Target, a DUF3958 family protein from Enterococcus: MTENIADKELELNGQLRLINEQREENYTSLRKLDESERFIQDVYAMEQHFLTDLSEVFHTSDSAQFLHDSEQEHRECKHRSFTQLEEQFEALQQEKLTLVEKENDLLDERSTMLQRKDAADEY

Starting minibinder: MKKKDSDEDIKRAAKAVARRVFDRMKEFFYQFEDDSGKDDDEDILEEAEKIFDRFYASDDSEDILEILEELFDLFEKLKEKKKE

Predicted complex (target, then binder):
Amino acid sequence: MTENIADKELELNGQLRLINEQREENYTSLRKLDESERFIQDVYAMEQHFLTDLSEVFHTSDSAQFLHDSEQEHRECKHRSFTQLEEQFEALQQEKLTLVEKENDLLDERSTMLQRKDAADEY
Amino acid sequence: MKKKDSDEDIKRAAKAVARRVFDRMKEFFYQFEDDSGKDDDEDILEEAEKIFDRFYASDDSEDILEILEELFDLFEKLKEKKKE
């Protein structure tokens, strides 16, 4: 089957454009994840400060139970939050590596095709 | 799942963390008022309710942190009254 070089070039440039858009989206997602992590860290730091202040002021049995339950919930939720953030970070980092590899493959394919086009035009 | 949907899920999860912390502080704030049982507590509760309304209406992360800081400042006022 005879390939049309102009159609193939258009297809490759379209694929490269799509990959570039996907890399930009990946970079944006990584930045937003970092922003969310910093926000969550700040919130948990504020919660820890609040719980520490409560422990200094309240020593009654009713307040102590509320504080104990709140400290347990804080530790459990904090662990869950950072586990989820780590999982998302790992997924986005893997996506980044995959997109870079695919982009390099497409650039190599285009370079080879352009060398063939140049040779054909000389004849 | 599309990248845009995943970004919104992360943002929603971050806001849920702040919402849980805020709800816990709100719960304690009402318990602290019951322990005091005076008119000063009622004025502070009115100020706290304005802060609560702003929190639930807020959608911006920087506003959420500022609102939490205001709640901490209000808590410091209650702590000062407890100390005399």

All structures here are predicted, and every outcome comes from scoring the modelled interface rather than from measurement.

## Mutant 1: Gln31, Phe75

With histidine in place of Gln31 and methionine in place of Phe75, the binder is inferior by the score to the starting design, which remains the running best. His31 rests against target Asp62 and Phe66, which the glutamine only grazes. Met75 keeps the ring's partners, target Phe50 and Leu54, so the contacts offer no clear explanation.

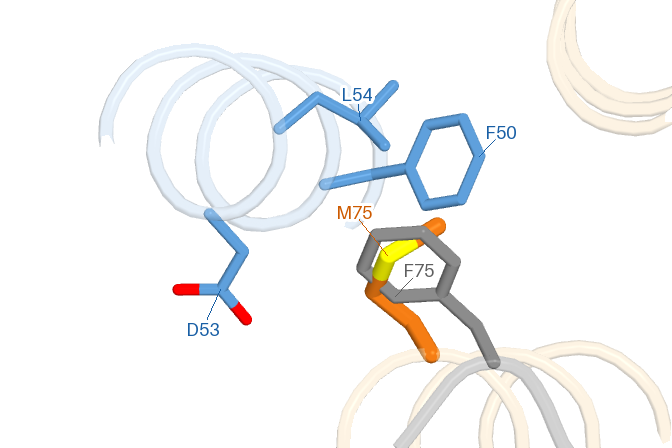
Methionine in place of Phe75 near target Phe50 and Leu54, with the old side chain gray, the new one orange and target residues blue. Each close-up shows one of several predicted models, with close polar atoms joined by dashes; a bond that most other predictions lack is treated as absent in the text.

## Mutant 2: Arg24, Glu76

Methionine in place of Arg24 and aspartate in place of Glu76 give a far inferior score. Arg24, on the binder's first helix, forms a salt bridge to target Glu73 and a hydrogen bond to Ser70. Methionine loses both and reaches target Phe50, Leu51 and Leu54 as the binder shifts. Asp76 remains near the like charge of target Asp53, so losing the arginine seems the likelier cause.

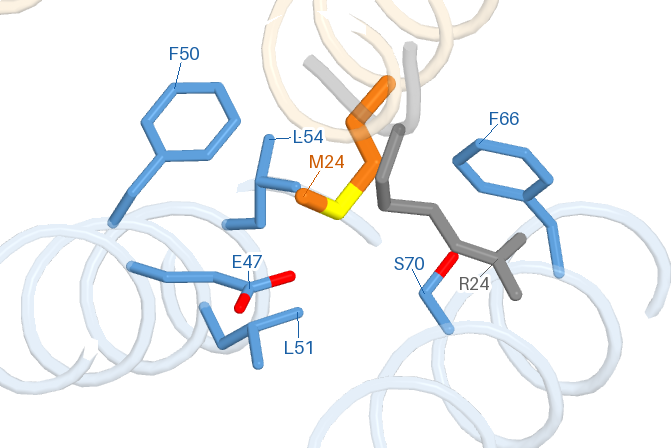
Methionine in place of Arg24 near target Phe50, Leu51, Leu54 and Ser70, with the old binder overlaid on the new pose.

## Mutant 3: Arg20, Glu27, Phe72

This mutant has proline in place of Arg20, arginine in place of Glu27 and tyrosine in place of Phe72, and is greatly inferior by the score. Arg27 pairs with target Glu73, and Tyr72 adds hydrogen bonds to target His49 and Asp53. However, Pro20 gives up salt bridges to target Glu47 and Glu73 and may distort the first helix, which could outweigh those gains.

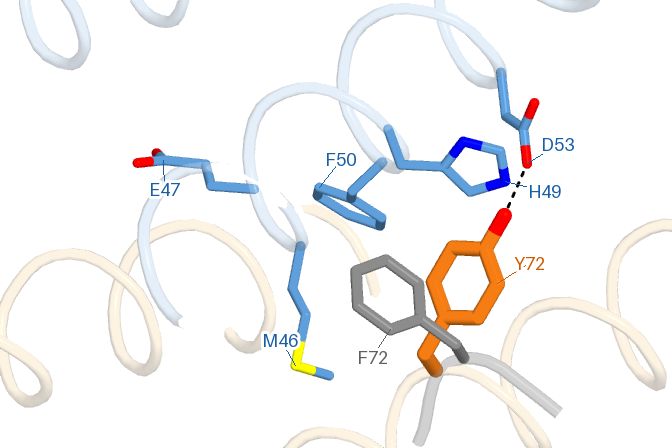
Tyrosine in place of Phe72, beside target His49, Phe50 and Asp53.

## Mutant 4: Glu27, Gln31, Phe32

Aspartate in place of Glu27, methionine in place of Gln31 and histidine in place of Phe32 leave the design inferior by the score. The shorter Asp27 almost loses target Phe66, while Met31 settles against it. His32 still meets target Phe58, though a more polar ring may suit that hydrophobic loop residue less well.

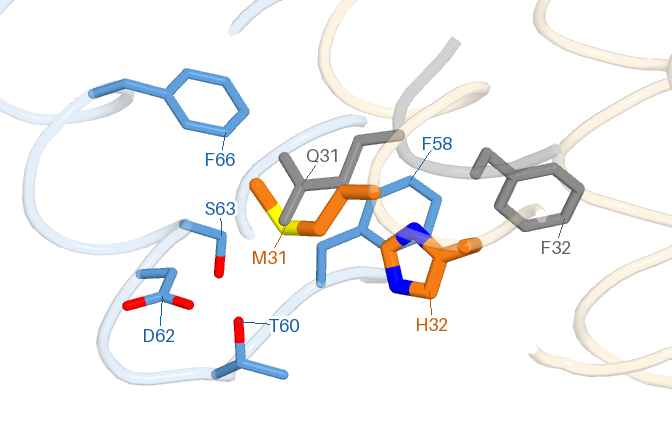
Methionine in place of Gln31 and histidine in place of Phe32 near target Phe58 and Phe66, with the old binder overlaid on the new pose.

## Mutant 5: Lys3, Val17

Leucine in place of Lys3, together with phenylalanine in place of Val17, proves far inferior by the score. The model cannot place this binder reliably, so its contacts are unknown. In the running best, Lys3 pairs with target Glu95 and Val17 nestles among target Ile40, Val43 and Tyr44. Leucine cannot form that pair, and phenylalanine may be too large for the valine's space.

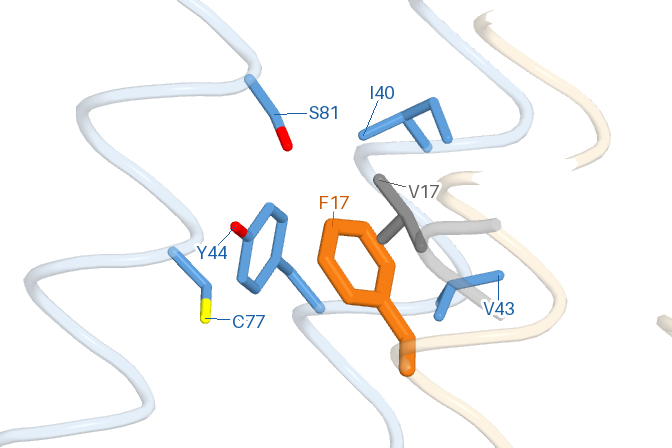
Phenylalanine in place of Val17, with target Ile40, Val43 and Tyr44.

## Mutant 6: Val17, Phe75

Putting proline in place of Val17 and tryptophan in place of Phe75 makes the score much inferior. Trp75 keeps target Phe50 and Leu54 and adds a hydrogen bond to Asp53. Pro17 loses target Val43, and nearby binder Arg20 loses its salt bridge to target Glu73, as might follow if proline disturbs the helix.

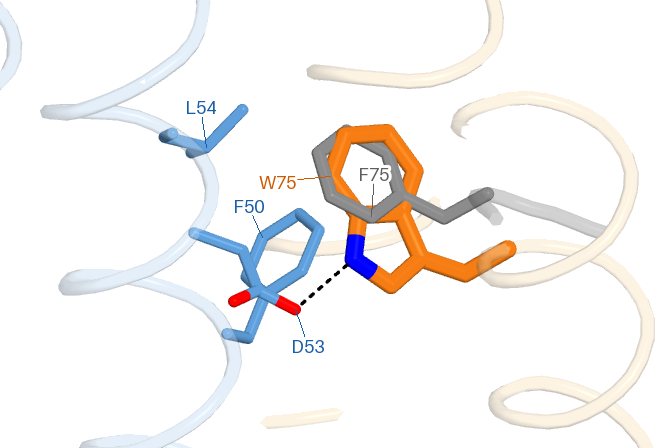
Tryptophan in place of Phe75, beside target Phe50, Asp53 and Leu54.

## Mutant 7: Ala18, Val21

With serine in place of Ala18 and histidine in place of Val21, the score is inferior by a wide margin. No dependable arrangement of the complex emerges. Both original residues touch target Val43, with Ala18 also on target Phe39 and Val21 on target Glu47. This close, largely nonpolar fit probably tolerates little added polarity or bulk.

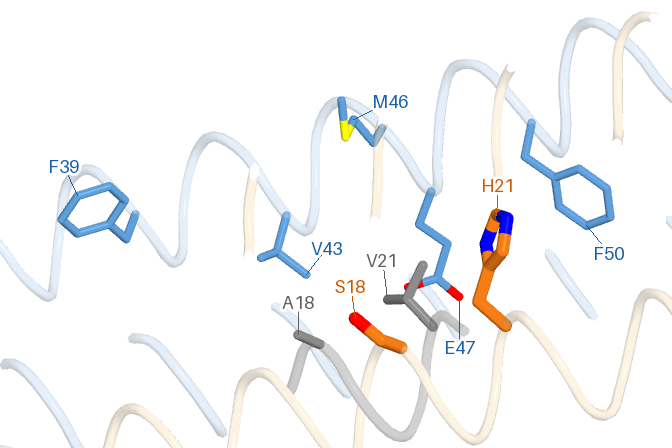
Serine in place of Ala18 and histidine in place of Val21, with target Phe39, Val43 and Glu47.

## Mutant 8: Arg20, Ile64, Glu69

Leucine in place of Arg20, glutamate in place of Ile64 and aspartate in place of Glu69 yield a design far inferior by the score. Leu20 keeps target Cys77 but cannot form the arginine's salt bridges. On the binder's third helix, Glu64 lets go of target Phe39 and Asp69 of target Met46. Each change removes an interaction, so any could contribute.

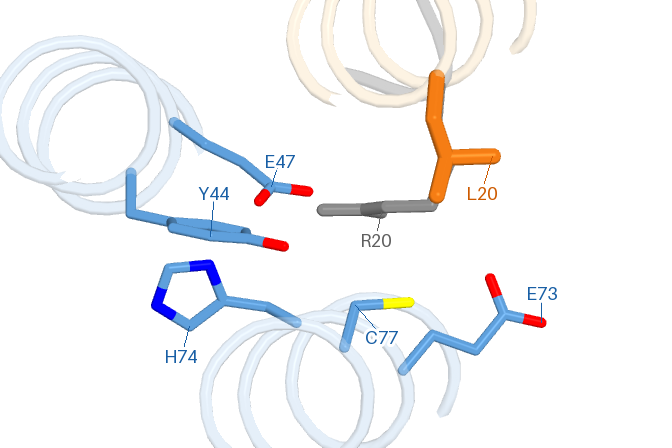
Leucine in place of Arg20, near target Glu47, Glu73 and Cys77.

## Mutant 9: Ala14, Phe28, Leu65

Here lysine in place of Ala14, tyrosine in place of Phe28 and histidine in place of Leu65 are together inferior by the score. Tyr28 gains a hydrogen bond to target Glu47 but leaves Phe58. Lys14 loses target Ile40, and His65 trades target Asp42 for Met46. Both put polar side chains against target Phe39, which may cost more than the new bond returns.

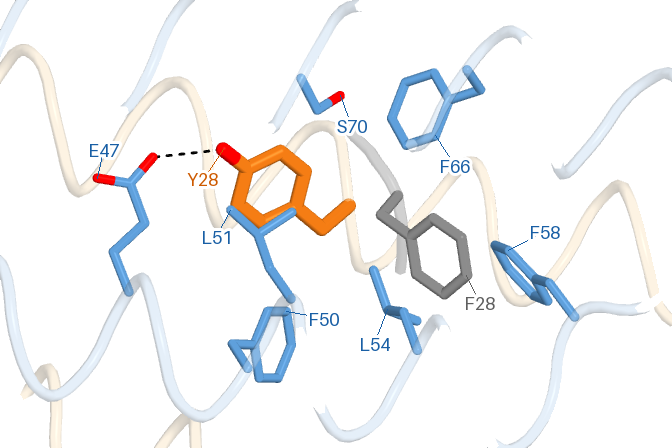
Tyrosine in place of Phe28, among target Glu47, Phe50, Leu54, Phe58 and Phe66.

## Mutant 10: Phe32, Phe75

A binder with arginine in place of Phe32 and leucine in place of Phe75 is greatly inferior by the score. Its position on the target is too uncertain to read contacts from. The original rings cover target Phe58 (from position 32) and Phe50 and Leu54 (from position 75), a hydrophobic surface that a charged residue and a smaller one may cover poorly.

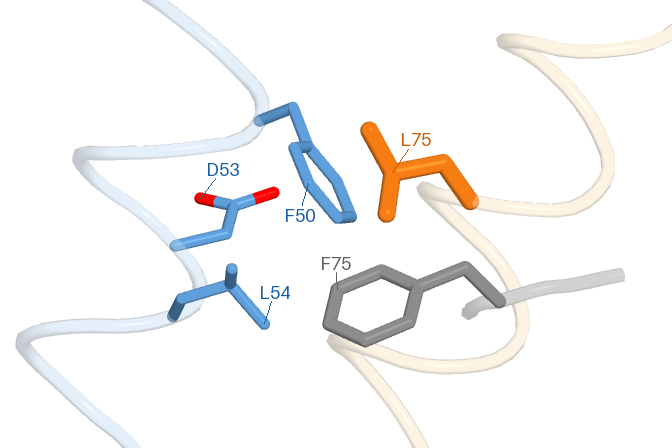
Leucine in place of Phe75 near target Phe50 and Leu54, with the mutant overlaid on the earlier design's pose.

## Mutant 11: Val17, Arg24, Ile64

Isoleucine in place of Val17 and glutamate in place of both Arg24 and Ile64 produce a much inferior score. Ile17 loses target Val43, while Glu64 still touches target Phe39. Glu24 exchanges a salt bridge for a negative charge close to target Glu47 and Glu73, making repulsion a plausible cause. The starting design is still the running best.

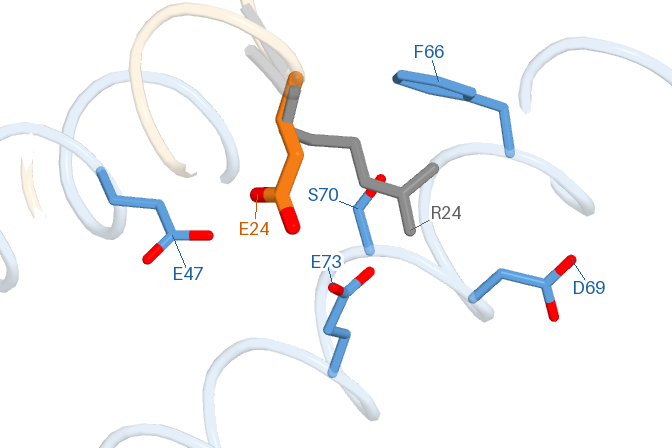
Glutamate in place of Arg24, near target Glu47, Ser70 and Glu73.

## Mutant 12: Ser6, Asp7, Ser61

With arginine in place of Ser6 and proline in place of both Asp7 and Ser61, the design is superior by the score. All three changes pass into the running best. Whereas Ser6 only brushes target Gln88, Arg6 forms a salt bridge to target Glu95, touches Leu92 and takes over the hydrogen bond to Ser29 from binder Asp7. Pro7 lies against target Thr28 and Lys32, and Pro61 stays on target Phe39.

The arginine's reach and charge plausibly help, and the prolines may be tolerated because they sit early in their helices. No change is tested alone, so the gain belongs to the set.

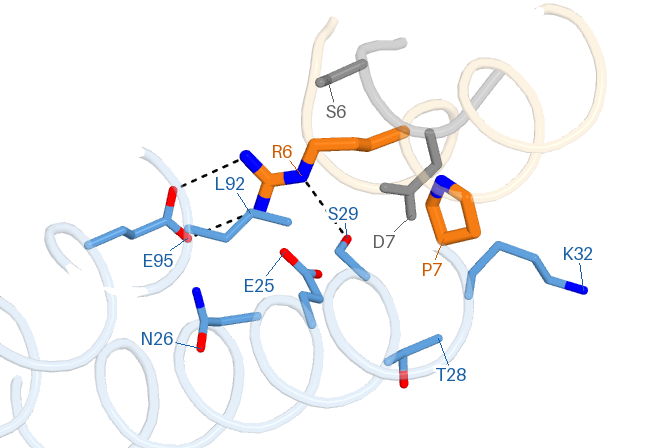
Arginine in place of Ser6 and proline in place of Asp7, with target Thr28, Ser29, Lys32, Leu92 and Glu95.

## Mutant 13: Leu68, Phe72

Methionine in place of Leu68 and histidine in place of Phe72 make this mutant superior by the score to mutant 12, and it becomes the running best. Leu68 touches only target Met46 in that design, whereas the longer methionine also reaches Val43. His72 keeps a ring against target His49 and Phe50 and adds a hydrogen bond to Asp53, which seems apt where hydrophobic and polar surface meet.

Either change could be responsible. Elsewhere, binder Arg20 loses its salt bridges, while Arg24 now pairs with both target Glu47 and Glu73.

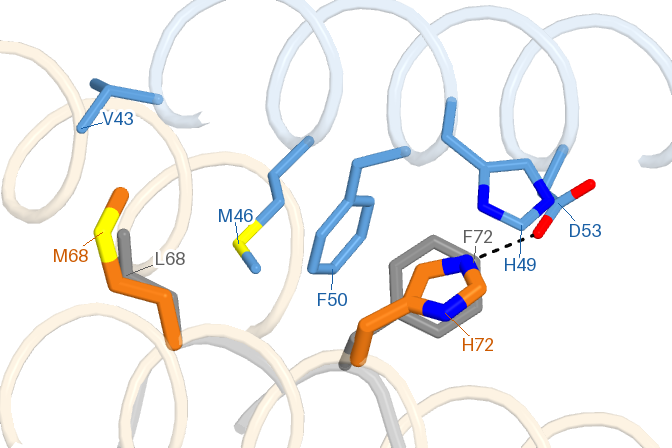
Methionine in place of Leu68 and histidine in place of Phe72, with target Val43, Met46, His49, Phe50 and Asp53.

## Mutant 14: Phe28, Gln31, His72

Arginine in place of Phe28, alanine in place of Gln31 and tyrosine in place of His72 leave the score about level, and none is kept. Arg28 retains target Phe50, Leu54 and Phe66, presumably through its long aliphatic stem, and hydrogen-bonds to Ser70. Ala31 still meets target Phe58 and Phe66. Tyr72 bonds to target Asp53 as histidine does, and to His49 too, suggesting that tyrosine is not the main problem in mutant 3.

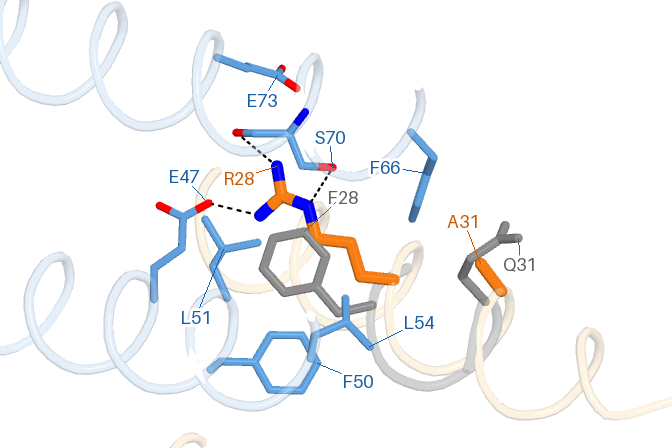
Arginine in place of Phe28 and alanine in place of Gln31, with target Phe50, Leu54, Phe66 and Ser70.

## Mutant 15: Val17, Arg24, Ile64

Combining isoleucine in place of Val17, alanine in place of Arg24 and tryptophan in place of Ile64 gives a far inferior score. Ile17 adds target Ser81 and Trp64 stays on target Phe39, though binder Ala18 and Pro61 each lose some packing nearby. Ala24 scarcely reaches target Glu47 and forfeits the salt bridges to it and Glu73, probably the greater loss.

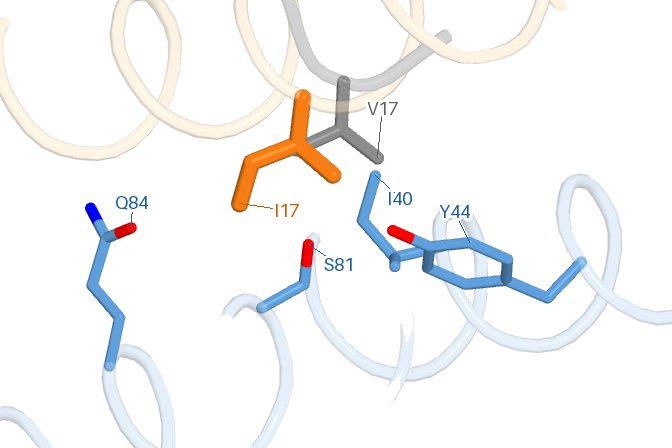
Isoleucine in place of Val17, beside target Ile40, Tyr44 and Ser81.

## Mutant 16: Lys11, Phe28, Gln31

With leucine in place of Lys11 and arginine in place of both Phe28 and Gln31, the score is roughly unchanged, and mutant 13 remains the running best. Position 11 only skims target Lys32 and Ser36 either way, and Arg31 keeps target Phe58 and Phe66. Arg28 preserves most of the ring's packing while bonding to target Glu47 and Ser70, which may offset the loss of the aromatic surface.

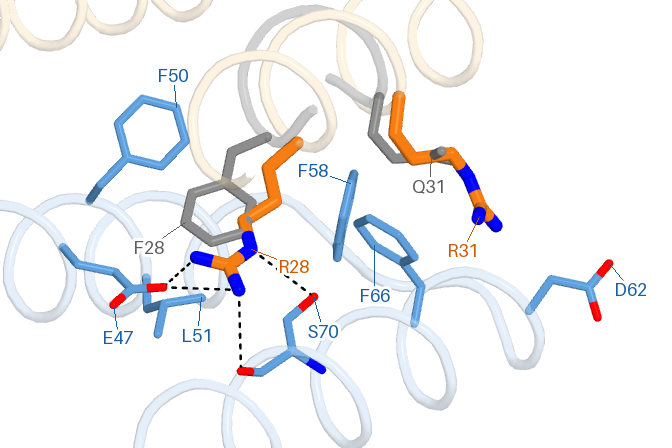
Arginine in place of Phe28 and of Gln31, with target Glu47, Phe58, Phe66 and Ser70.

## Mutant 17: Arg24, Phe29

Glutamine in place of Arg24 and alanine in place of Phe29 render the design greatly inferior by the score. Neutral Gln24 leaves target Glu47 and Glu73 for Phe50, Leu54, Phe66 and a hydrogen bond to Ser70. The binder shifts, and its Arg6 loses salt bridges to target Glu25 and Glu95. A similar shift in mutant 2 suggests that Arg24 helps align the binder. Phe29 has only a glancing contact with target Phe50, although removing it might affect the binder's own fold.

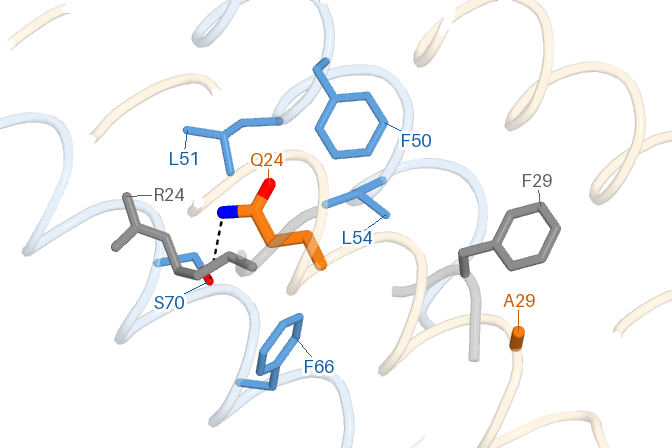
Glutamine in place of Arg24 and alanine in place of Phe29 near target Phe50, Leu54, Phe66 and Ser70, with the old binder overlaid on the new pose.

## What the predictions favor

The overall best is mutant 13, far superior to the start by the score and with a confidently predicted interface. It carries Arg6, Pro7, Pro61, Met68 and His72.

Final sequence: MKKKDRPEDIKRAAKAVARRVFDRMKEFFYQFEDDSGKDDDEDILEEAEKIFDRFYASDDPEDILEIMEELHDLFEKLKEKKKE

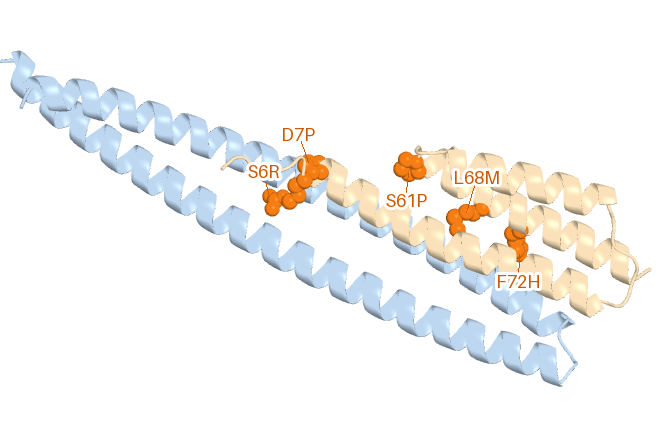
The whole final complex, with the target pale blue, the binder pale orange and side chains that differ from the start as orange spheres.

Because every mutant combines changes, preferences at single positions are inferences. The predictions favor compact nonpolar side chains at binder positions 14, 17, 18 and 21 against target Phe39, Ile40, Val43 and Tyr44, flanked by hydrophobic residues at binder positions 64, 65 and 68. They favor phenylalanine at binder positions 32 and 75, over target Phe58, Phe50 and Leu54. Binder position 28 accepts phenylalanine or arginine.

Around this core, the favored binder has Arg24 between target Glu47 and Glu73, Arg6 beside target Glu25 and Glu95, and a ring at position 72 that can hydrogen-bond to target Asp53. For predicted binding, avoid replacing Arg24, putting proline in the middle of the first helix, or adding bulk or polarity to the binder's small core residues, even when new hydrogen bonds appear elsewhere.